Student: The target is a globin from Phenylobacterium sp.

Target sequence: MNSQAILDSLELVADRCEDPAPQVYERLFARYPETEALFVGDKRGAARGQMLRQATETLLDYLGPNIYAANFLKAELRNHDDIGVPGEIFPRFYQAMAEAFADILGEDWTPDMQGAWNDLTAQVEQIVQGEPQTI

Starting minibinder: PLEKVLKSGKGNLEFIRENSKSPEEATKLLAMLYRKVLLTPAIFKDMGELTEEEEKEINEFIEKVKMLIAQQ

Predicted starting complex, target first:
């Protein structure tokens, strides 16, 4: 895993974009419109912003000390299934993150960043798809 | 919606108990999984959407979560 390319992309996004959450959720909602209804009460985007912040923190744990990230993702898969988000859609949030960040960075989005985010999102899918699917 | 939040919270405690490999992991999972719940009263109070009974129930659950975090 090229962790430095992930970190570099996050730093550049933070320098270039005050709040990437609207673009991340725009891509998620365009692909999975059924998810938008879950945020009807989140009029100012506070919950969406917190979810993106948590997702980012989780990826940083995964790339670093890896204390809680895998179990957090598994718990969140289960919690999202409880509110009607199918298990195959839950990890797509992380792909939406990568796509939004690539658009924000444009020509500064490197092949190393693309490869690193592809690997990272595939690993997230592997972690959550290893859970029992009794839900 | 309050019932669902509380049910999800109780499920999270069971998950943490059954799956944590260290006290450090349990503490981090507790903090991460309950961040949204811990912020709920401030968000809903700002919007004026809680009854007094709902606020009391949420606050009691939040204090329980804070105690569990502090004990880790």
């Amino acid at each position: 895993m090229n962790s430095q390319a992930i970190l570099d992309s996050l730093e550049l996004v933070a320098d270039r974009c005050e709040d990437p959450a609207p673009q991340v959720y725009e891509r998620l909602f365009a692909r999975y419109p059924e998810t938008e209804a879950l945020f009807v009460g989140d009029k100012r985007g506070a919950a969406r912003g917190q979810m993106l912040r948590q997702a980012t923190e989780t990826l940083l744990d995964y790339l670093g000390p890896n204390i809680y990230a895998a179990n957090f993702l598994k718990a969140e898969l289960r919690n999202h299934d409880d509110i009607g988000v199918p298990g195959e859609i839950f990890p797509r949030f992380y792909q939406a993150m990568a796509e939004a960040f690539a658009d924000i960075l444009g020509e500064d989005w490197t092949p190393d960043m693309q490869g690193a985010w592809n690997d990272l999102t595939a690993q997230v899918e592997q972690i959550v798809q290893g859970e029992p699917q009794t839900i | 919606p309050l019932e669902k939040v509380l049910k999800s919270g109780k499920g999270n405690l069971e998950f943490i108990r059954e799956n944590s490999k260290s006290p450090e992991e349990a503490t981090k999972l507790l903090a991460m999984l309950y961040r949204k719940v811990l912020l709920t009263p401030a968000i809903f109070k700002d919007m004026g959407e809680l009854t007094e009974e709902e606020e009391k129930e949420i606050n009691e659950f939040i204090e329980k979560v804070k105690m569990l975090i502090a004990q880790q």

Tutor: Every structure and effect here comes from a computational prediction, not a measurement.

Student: What does Asn12Met do in the binder's first helix?

Tutor: Predicted binding is greatly reduced. Asn12 hydrogen-bonds to the target's Asn79, and with methionine the binder has no reliable placement. Losing the polar amide may be the cause, at least in this sequence context. The starting design remains the running best.

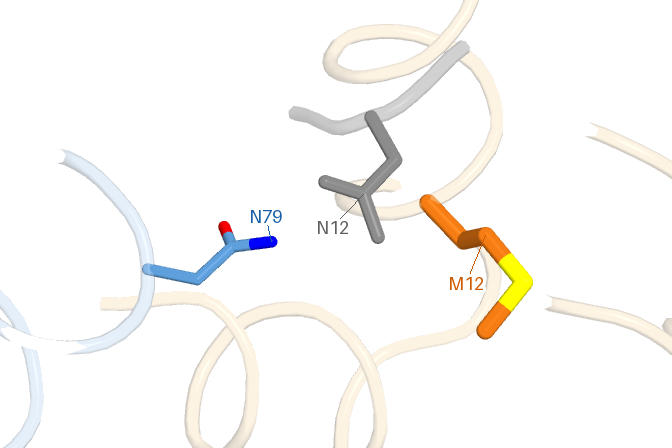
Asn12Met overlaid on the earlier pose near target Asn79, with the old side chain gray, the new one orange and the target blue. These views use one predicted model apiece and draw its polar contacts as dashes; some don't hold up in repeat predictions, and the text doesn't count them.

Student: And Phe15Leu, a turn further along?

Tutor: It ranks far lower. Phe15 rests against the target's Asn71, Lys74 and Ala75. Leucine is also hydrophobic, but probably cannot cover that patch as the broad ring does. Its own contacts are uncertain.

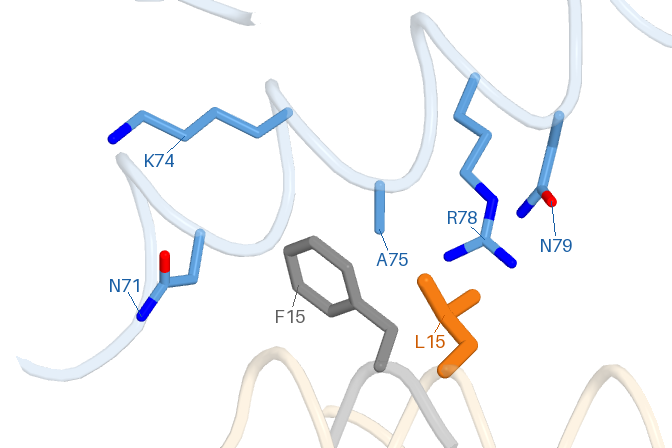
Phe15Leu beside target Asn71, Lys74 and Ala75.

Student: What about Glu24Tyr/Leu29Tyr/Met32Leu/Arg35Gln in the second helix?

Tutor: The calculation disfavors it. In the running best, Glu24 touches target Ile67, Leu29 and Met32 both meet target Tyr68 and Phe72, and Arg35 forms a salt bridge with target Glu57. The variant cannot be placed confidently, and no single swap can be blamed.

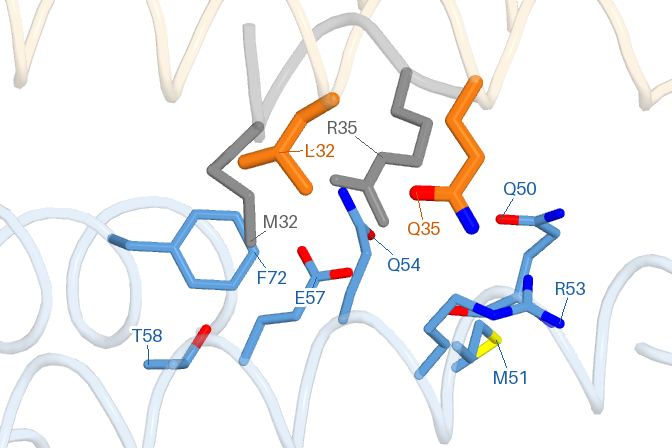
Met32Leu/Arg35Gln near target Gln54, Glu57 and Phe72.

Student: How does Leu29Asn fare alone?

Tutor: It reduces predicted binding. Leu29 nestles against the target's Tyr68, Asn71 and Phe72. Asparagine is similar in size but polar, so it plausibly suits those two rings less well, though its placement is unresolved.

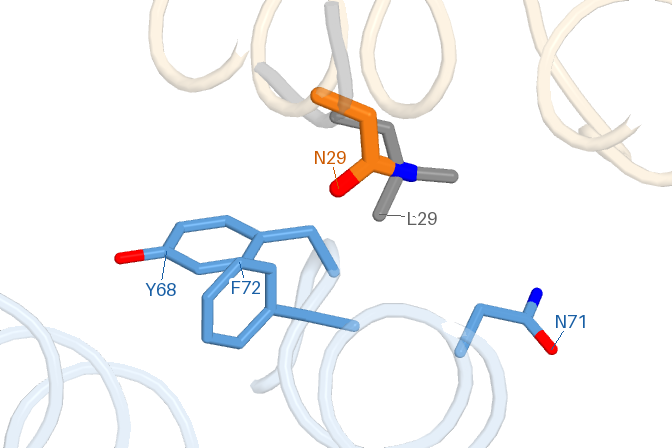
Leu29Asn with target Tyr68, Asn71 and Phe72.

Student: What happens with Lys4Ile, early in the first helix?

Tutor: Predicted binding is essentially unchanged. Neither side chain keeps a steady contact with the target, which may be why losing the charge matters little. The swap is not kept.

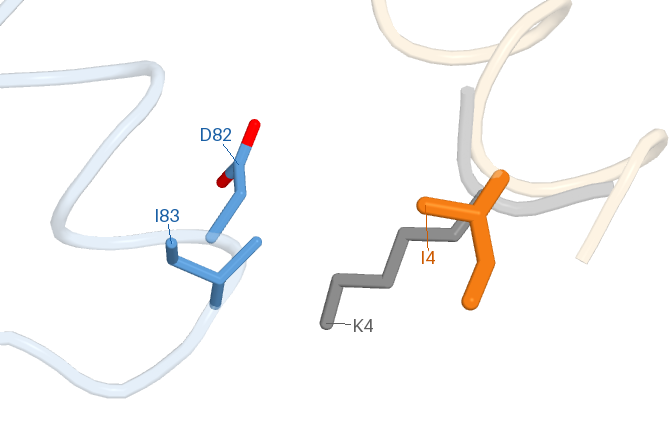
Lys4Ile with target Asp82 and Ile83.

Student: The next step spans both helices: Gly11Ile/Asn12Ser/Lys36Asn/Ile43Pro.

Tutor: That is computed to be strongly unfavorable. Beforehand, Gly11 grazes target Arg78 and Asn12 bonds to target Asn79, while Lys36 and Ile43 have no steady partner. Afterwards, no dependable pose emerges. Serine may be too short for the bond, and proline tends to break helices, but these effects cannot be separated.

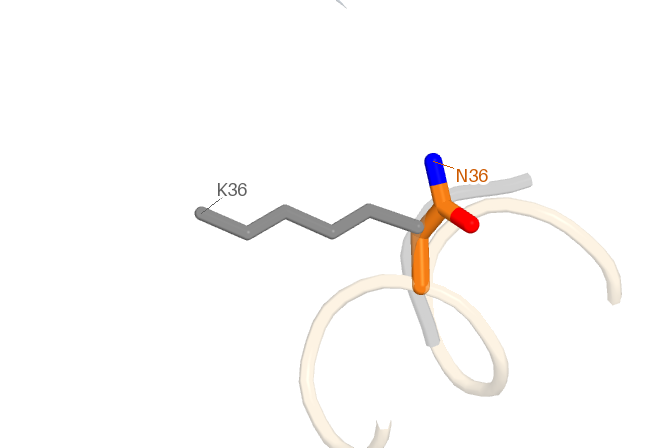
The binder's Lys36Asn swap, with no target residue close enough to draw.

Student: What does Met32Leu do by itself?

Tutor: It ranks lower. Met32 lies against the target's Gln54, Tyr68 and Phe72, with a backbone hydrogen bond to Gln54. The new contacts are uncertain, but branched leucine may fit less well than slender, flexible methionine.

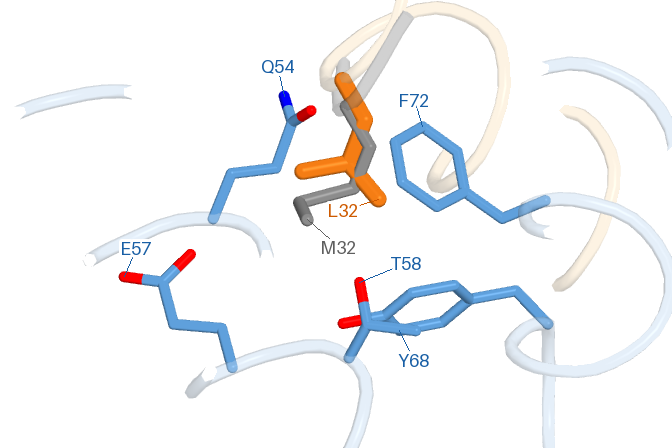
Met32Leu among target Gln54, Tyr68 and Phe72.

Student: And Phe15Met/Glu25Ile/Met32Tyr/Arg35Gln?

Tutor: Predicted binding is sharply reduced. Glu25 normally touches target Ile67 and Tyr68 and hydrogen-bonds to target Asn71, a bond isoleucine's side chain cannot make. The binder also loses the Phe15 ring and the Arg35 charge, and gains bulk at position 32. Without a trustworthy pose, any of these could contribute.

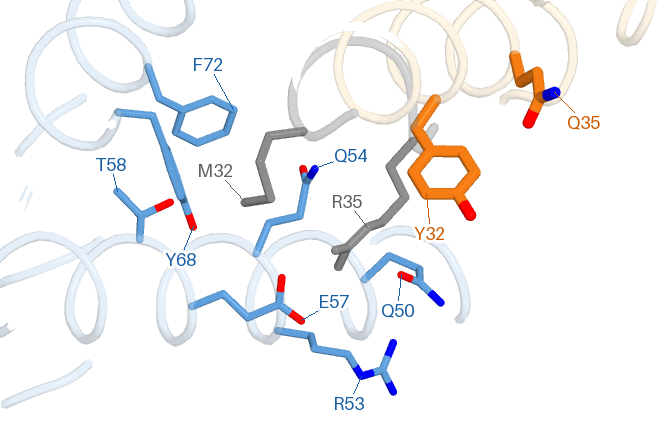
Met32Tyr/Arg35Gln near target Gln54, Glu57, Tyr68 and Phe72.

Student: How about Leu29Gln?

Tutor: It is disfavored by the calculation, and the binder's position is again unclear. Two amides of different lengths have now ranked below leucine, suggesting that the target's Tyr68 and Phe72 prefer a nonpolar neighbor here.

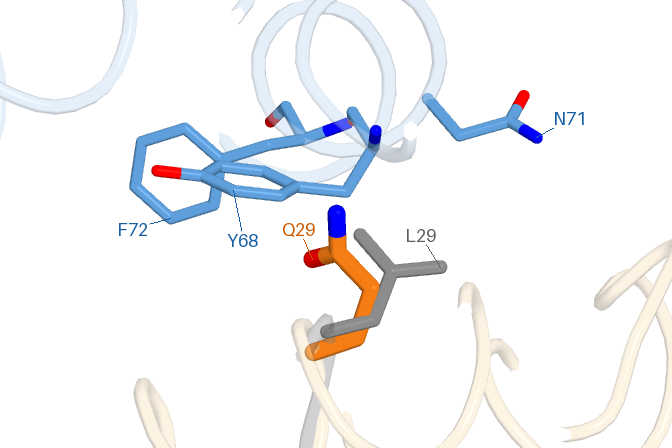
Leu29Gln beside target Tyr68, Asn71 and Phe72.

Student: What comes of Phe15Gln/Lys28Ile/Leu33Met/Arg35Leu?

Tutor: The combination ranks lower. In the running best, Lys28 leans on target Ile67 and Tyr68, and Leu33 on target Phe72, Ala75 and Glu76. Both are reshaped while the binder loses its Phe15 ring and Arg35 salt bridge. The resulting arrangement is too uncertain to show which matters.

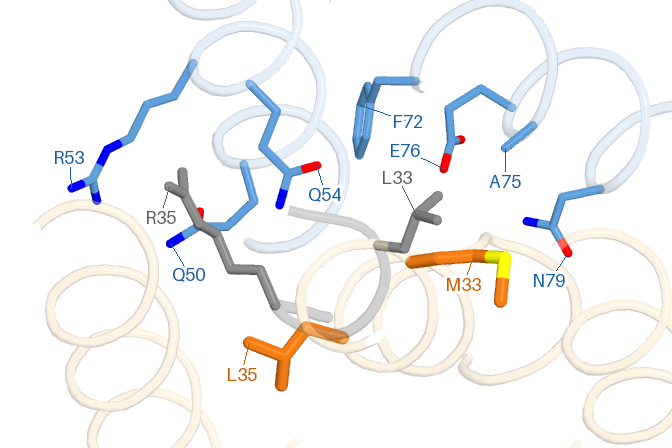
Leu33Met/Arg35Leu with target Gln54, Phe72, Ala75 and Glu76.

Student: And Asn12Gln/Asn19His/Glu24Phe/Arg35Thr?

Tutor: The calculation strongly disfavors it. The original residues contact the target's Asn79, Asn71, Ile67 and Glu57 respectively, Asn19 through a backbone hydrogen bond. Glutamine lengthens the amide's reach and threonine cannot form a salt bridge, but with no reliable placement the cause stays open.

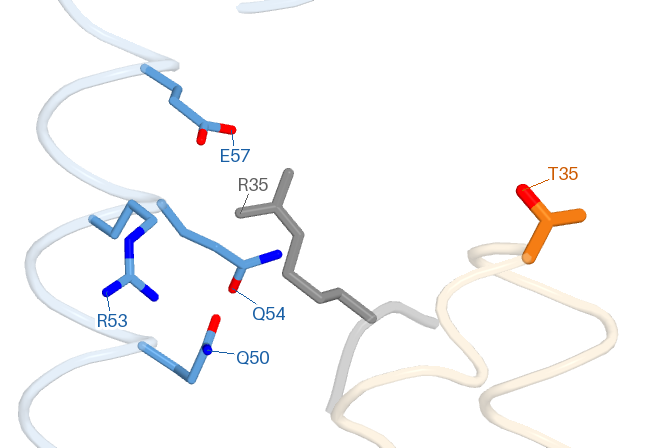
Arg35Thr near target Gln50, Arg53, Gln54 and Glu57.

Student: What does Ser8Ile do in the first helix?

Tutor: It ranks about level with the running best. Serine hydrogen-bonds to target Asn79, whereas isoleucine packs against it, so one contact may offset the other. The starting design stays.

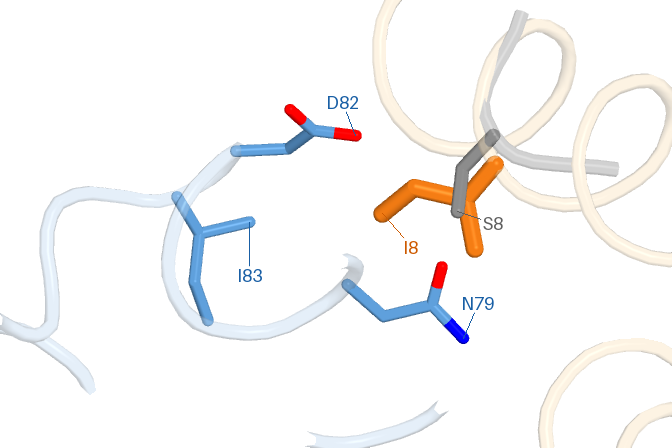
Ser8Ile with target Asn79, Asp82 and Ile83.

Student: And next door, Gly9Tyr?

Tutor: Predicted binding is greatly improved, and this becomes the running best. Neither residue steadily touches the target, so direct contacts do not explain it. Replacing flexible glycine may stabilize the helix.

Elsewhere, binder Asn12 trades its hydrogen bond with target Asn79 for packing, and binder Glu25 gains packing against target Asn71. The binder's Leu33 loses contact with target Phe72 and Ala75, and its Arg35 comes near the target's similarly charged Arg53.

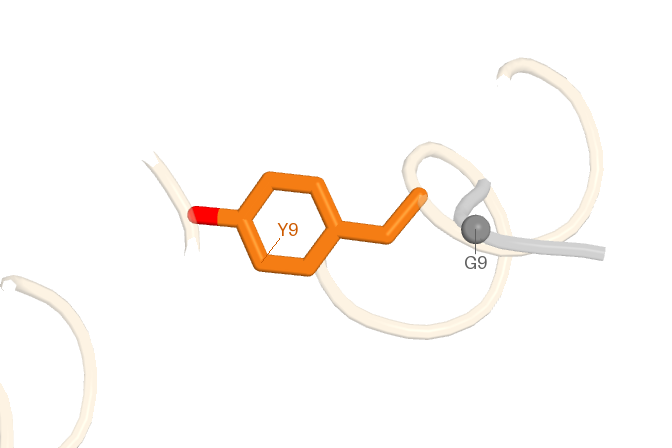
The binder's Gly9Tyr swap, with no target residue near enough to draw.

Student: With Tyr9 in place, what does Pro1Met/Asn12Met/Lys28His/Arg35Glu do?

Tutor: It ranks far higher, and all four swaps join the running best. At the binder's tip, Met1 brushes target Leu38, where proline had no steady contact. Met12 spreads across target Phe72, Ala75 and Asn79, where asparagine met only Asn79. His28 keeps lysine's contact with target Tyr68.

Arg35 had touched target Gln50 and paired with target Glu57. Glu35 instead makes a backbone hydrogen bond to Gln50 and a hydrogen bond to target Gln54, exchanging a like-charge neighbor at target Arg53 for one at Glu57. Binder Lys36 also gains packing and a hydrogen bond with Gln54, and binder Ser8 packs against Asn79, while binder Asp46 loses a backbone bond to target Lys43.

No single swap earns the credit. Still, Asn12Met alone was strongly disfavored in the starting design, so its effect may depend on Tyr9 or the accompanying swaps.

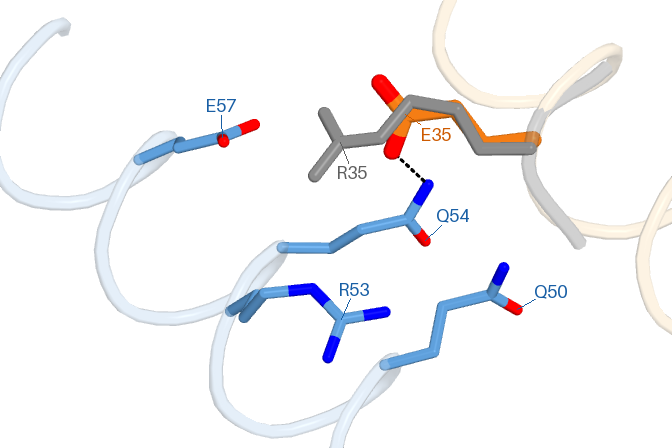
Arg35Glu among target Gln50, Arg53, Gln54 and Glu57.

Student: What about Ala42Glu in the second helix?

Tutor: It leaves predicted binding about the same and is not carried forward. Neither residue has a steady target contact, so the added charge seems to find no partner there.

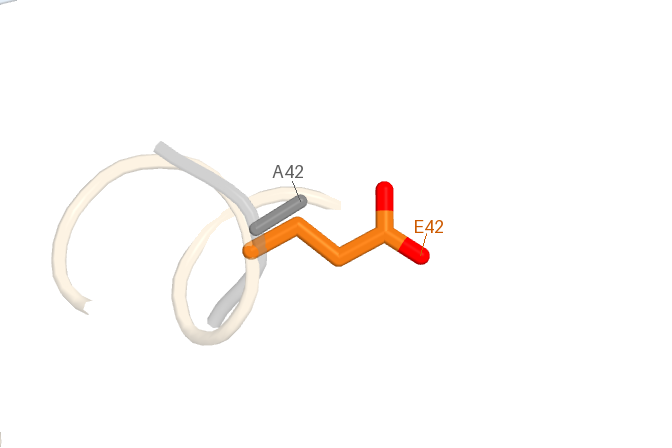
The binder's Ala42Glu swap, with no target residue within drawing range.

Student: And Val5Trp/Asn19His/Lys21His/Glu35Asp?

Tutor: This step is computed to be unfavorable. Trp5 loses valine's faint contact with target Ile83. His19 retains the backbone bond to target Asn71, which His21, in the connecting loop, now grazes. Asp35 keeps the backbone bond to target Gln50 and no longer sits near target Glu57, but loses the hydrogen bond to target Gln54. Aspartate may be too short, although that swap is not isolated.

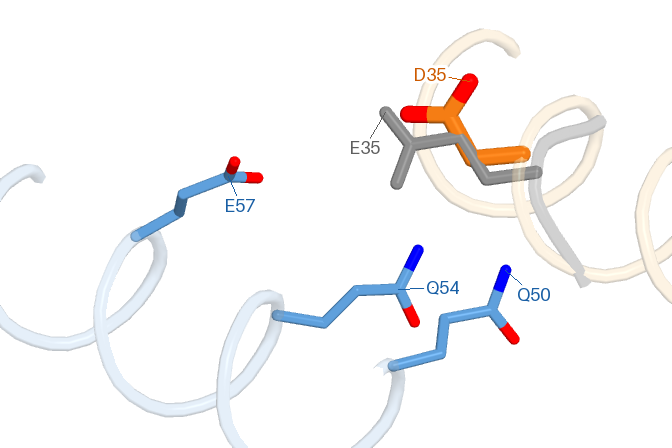
Glu35Asp with target Gln50, Gln54 and Glu57.

Student: Which design is best overall?

Tutor: The one carrying Pro1Met/Gly9Tyr/Asn12Met/Lys28His/Arg35Glu. It ranks far above the start, and its interface is predicted with confidence.

Final sequence: MLEKVLKSYKGMLEFIRENSKSPEEATHLLAMLYEKVLLTPAIFKDMGELTEEEEKEINEFIEKVKMLIAQQ

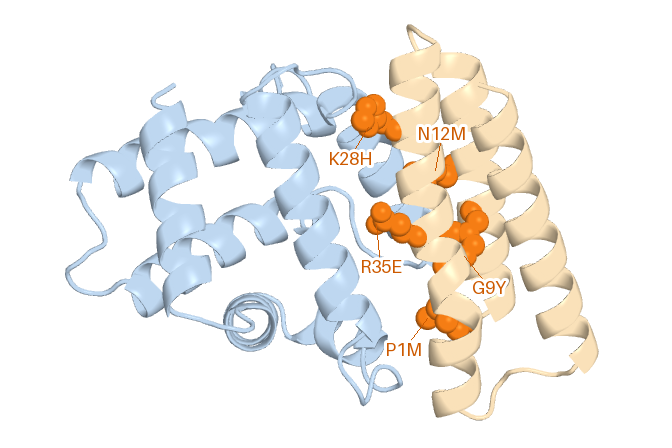
The final complex, with the target pale blue, the binder pale orange and side chains that differ from the start as orange spheres.

Student: So what does this target want from a binder?

Tutor: The predictions favor hydrophobic cover over the target's stretch from Tyr68 to Asn79, especially around Phe72. The binder supplies an aromatic ring at 15, leucine at 29 and flexible methionine at 32. Methionine at 12 joins them, though it is favored only alongside the other retained swaps. Tyrosine is strongly preferred to glycine at binder position 9, despite having no steady target contact.

Around that center, the favored design uses polar side chains. Its Glu25 hydrogen-bonds to target Asn71, its Glu35 and Lys36 bond to target Gln54, and its Lys36 and Asp46 form salt bridges with target Glu76 and Arg44 respectively. None of these is tested alone.

On the binder, the predictions argue against amides at 29 and leucine at 15 or 32, and more tentatively against proline in the second helix or shortening Glu35. They also suggest that a disfavored swap can deserve another look once its surroundings change.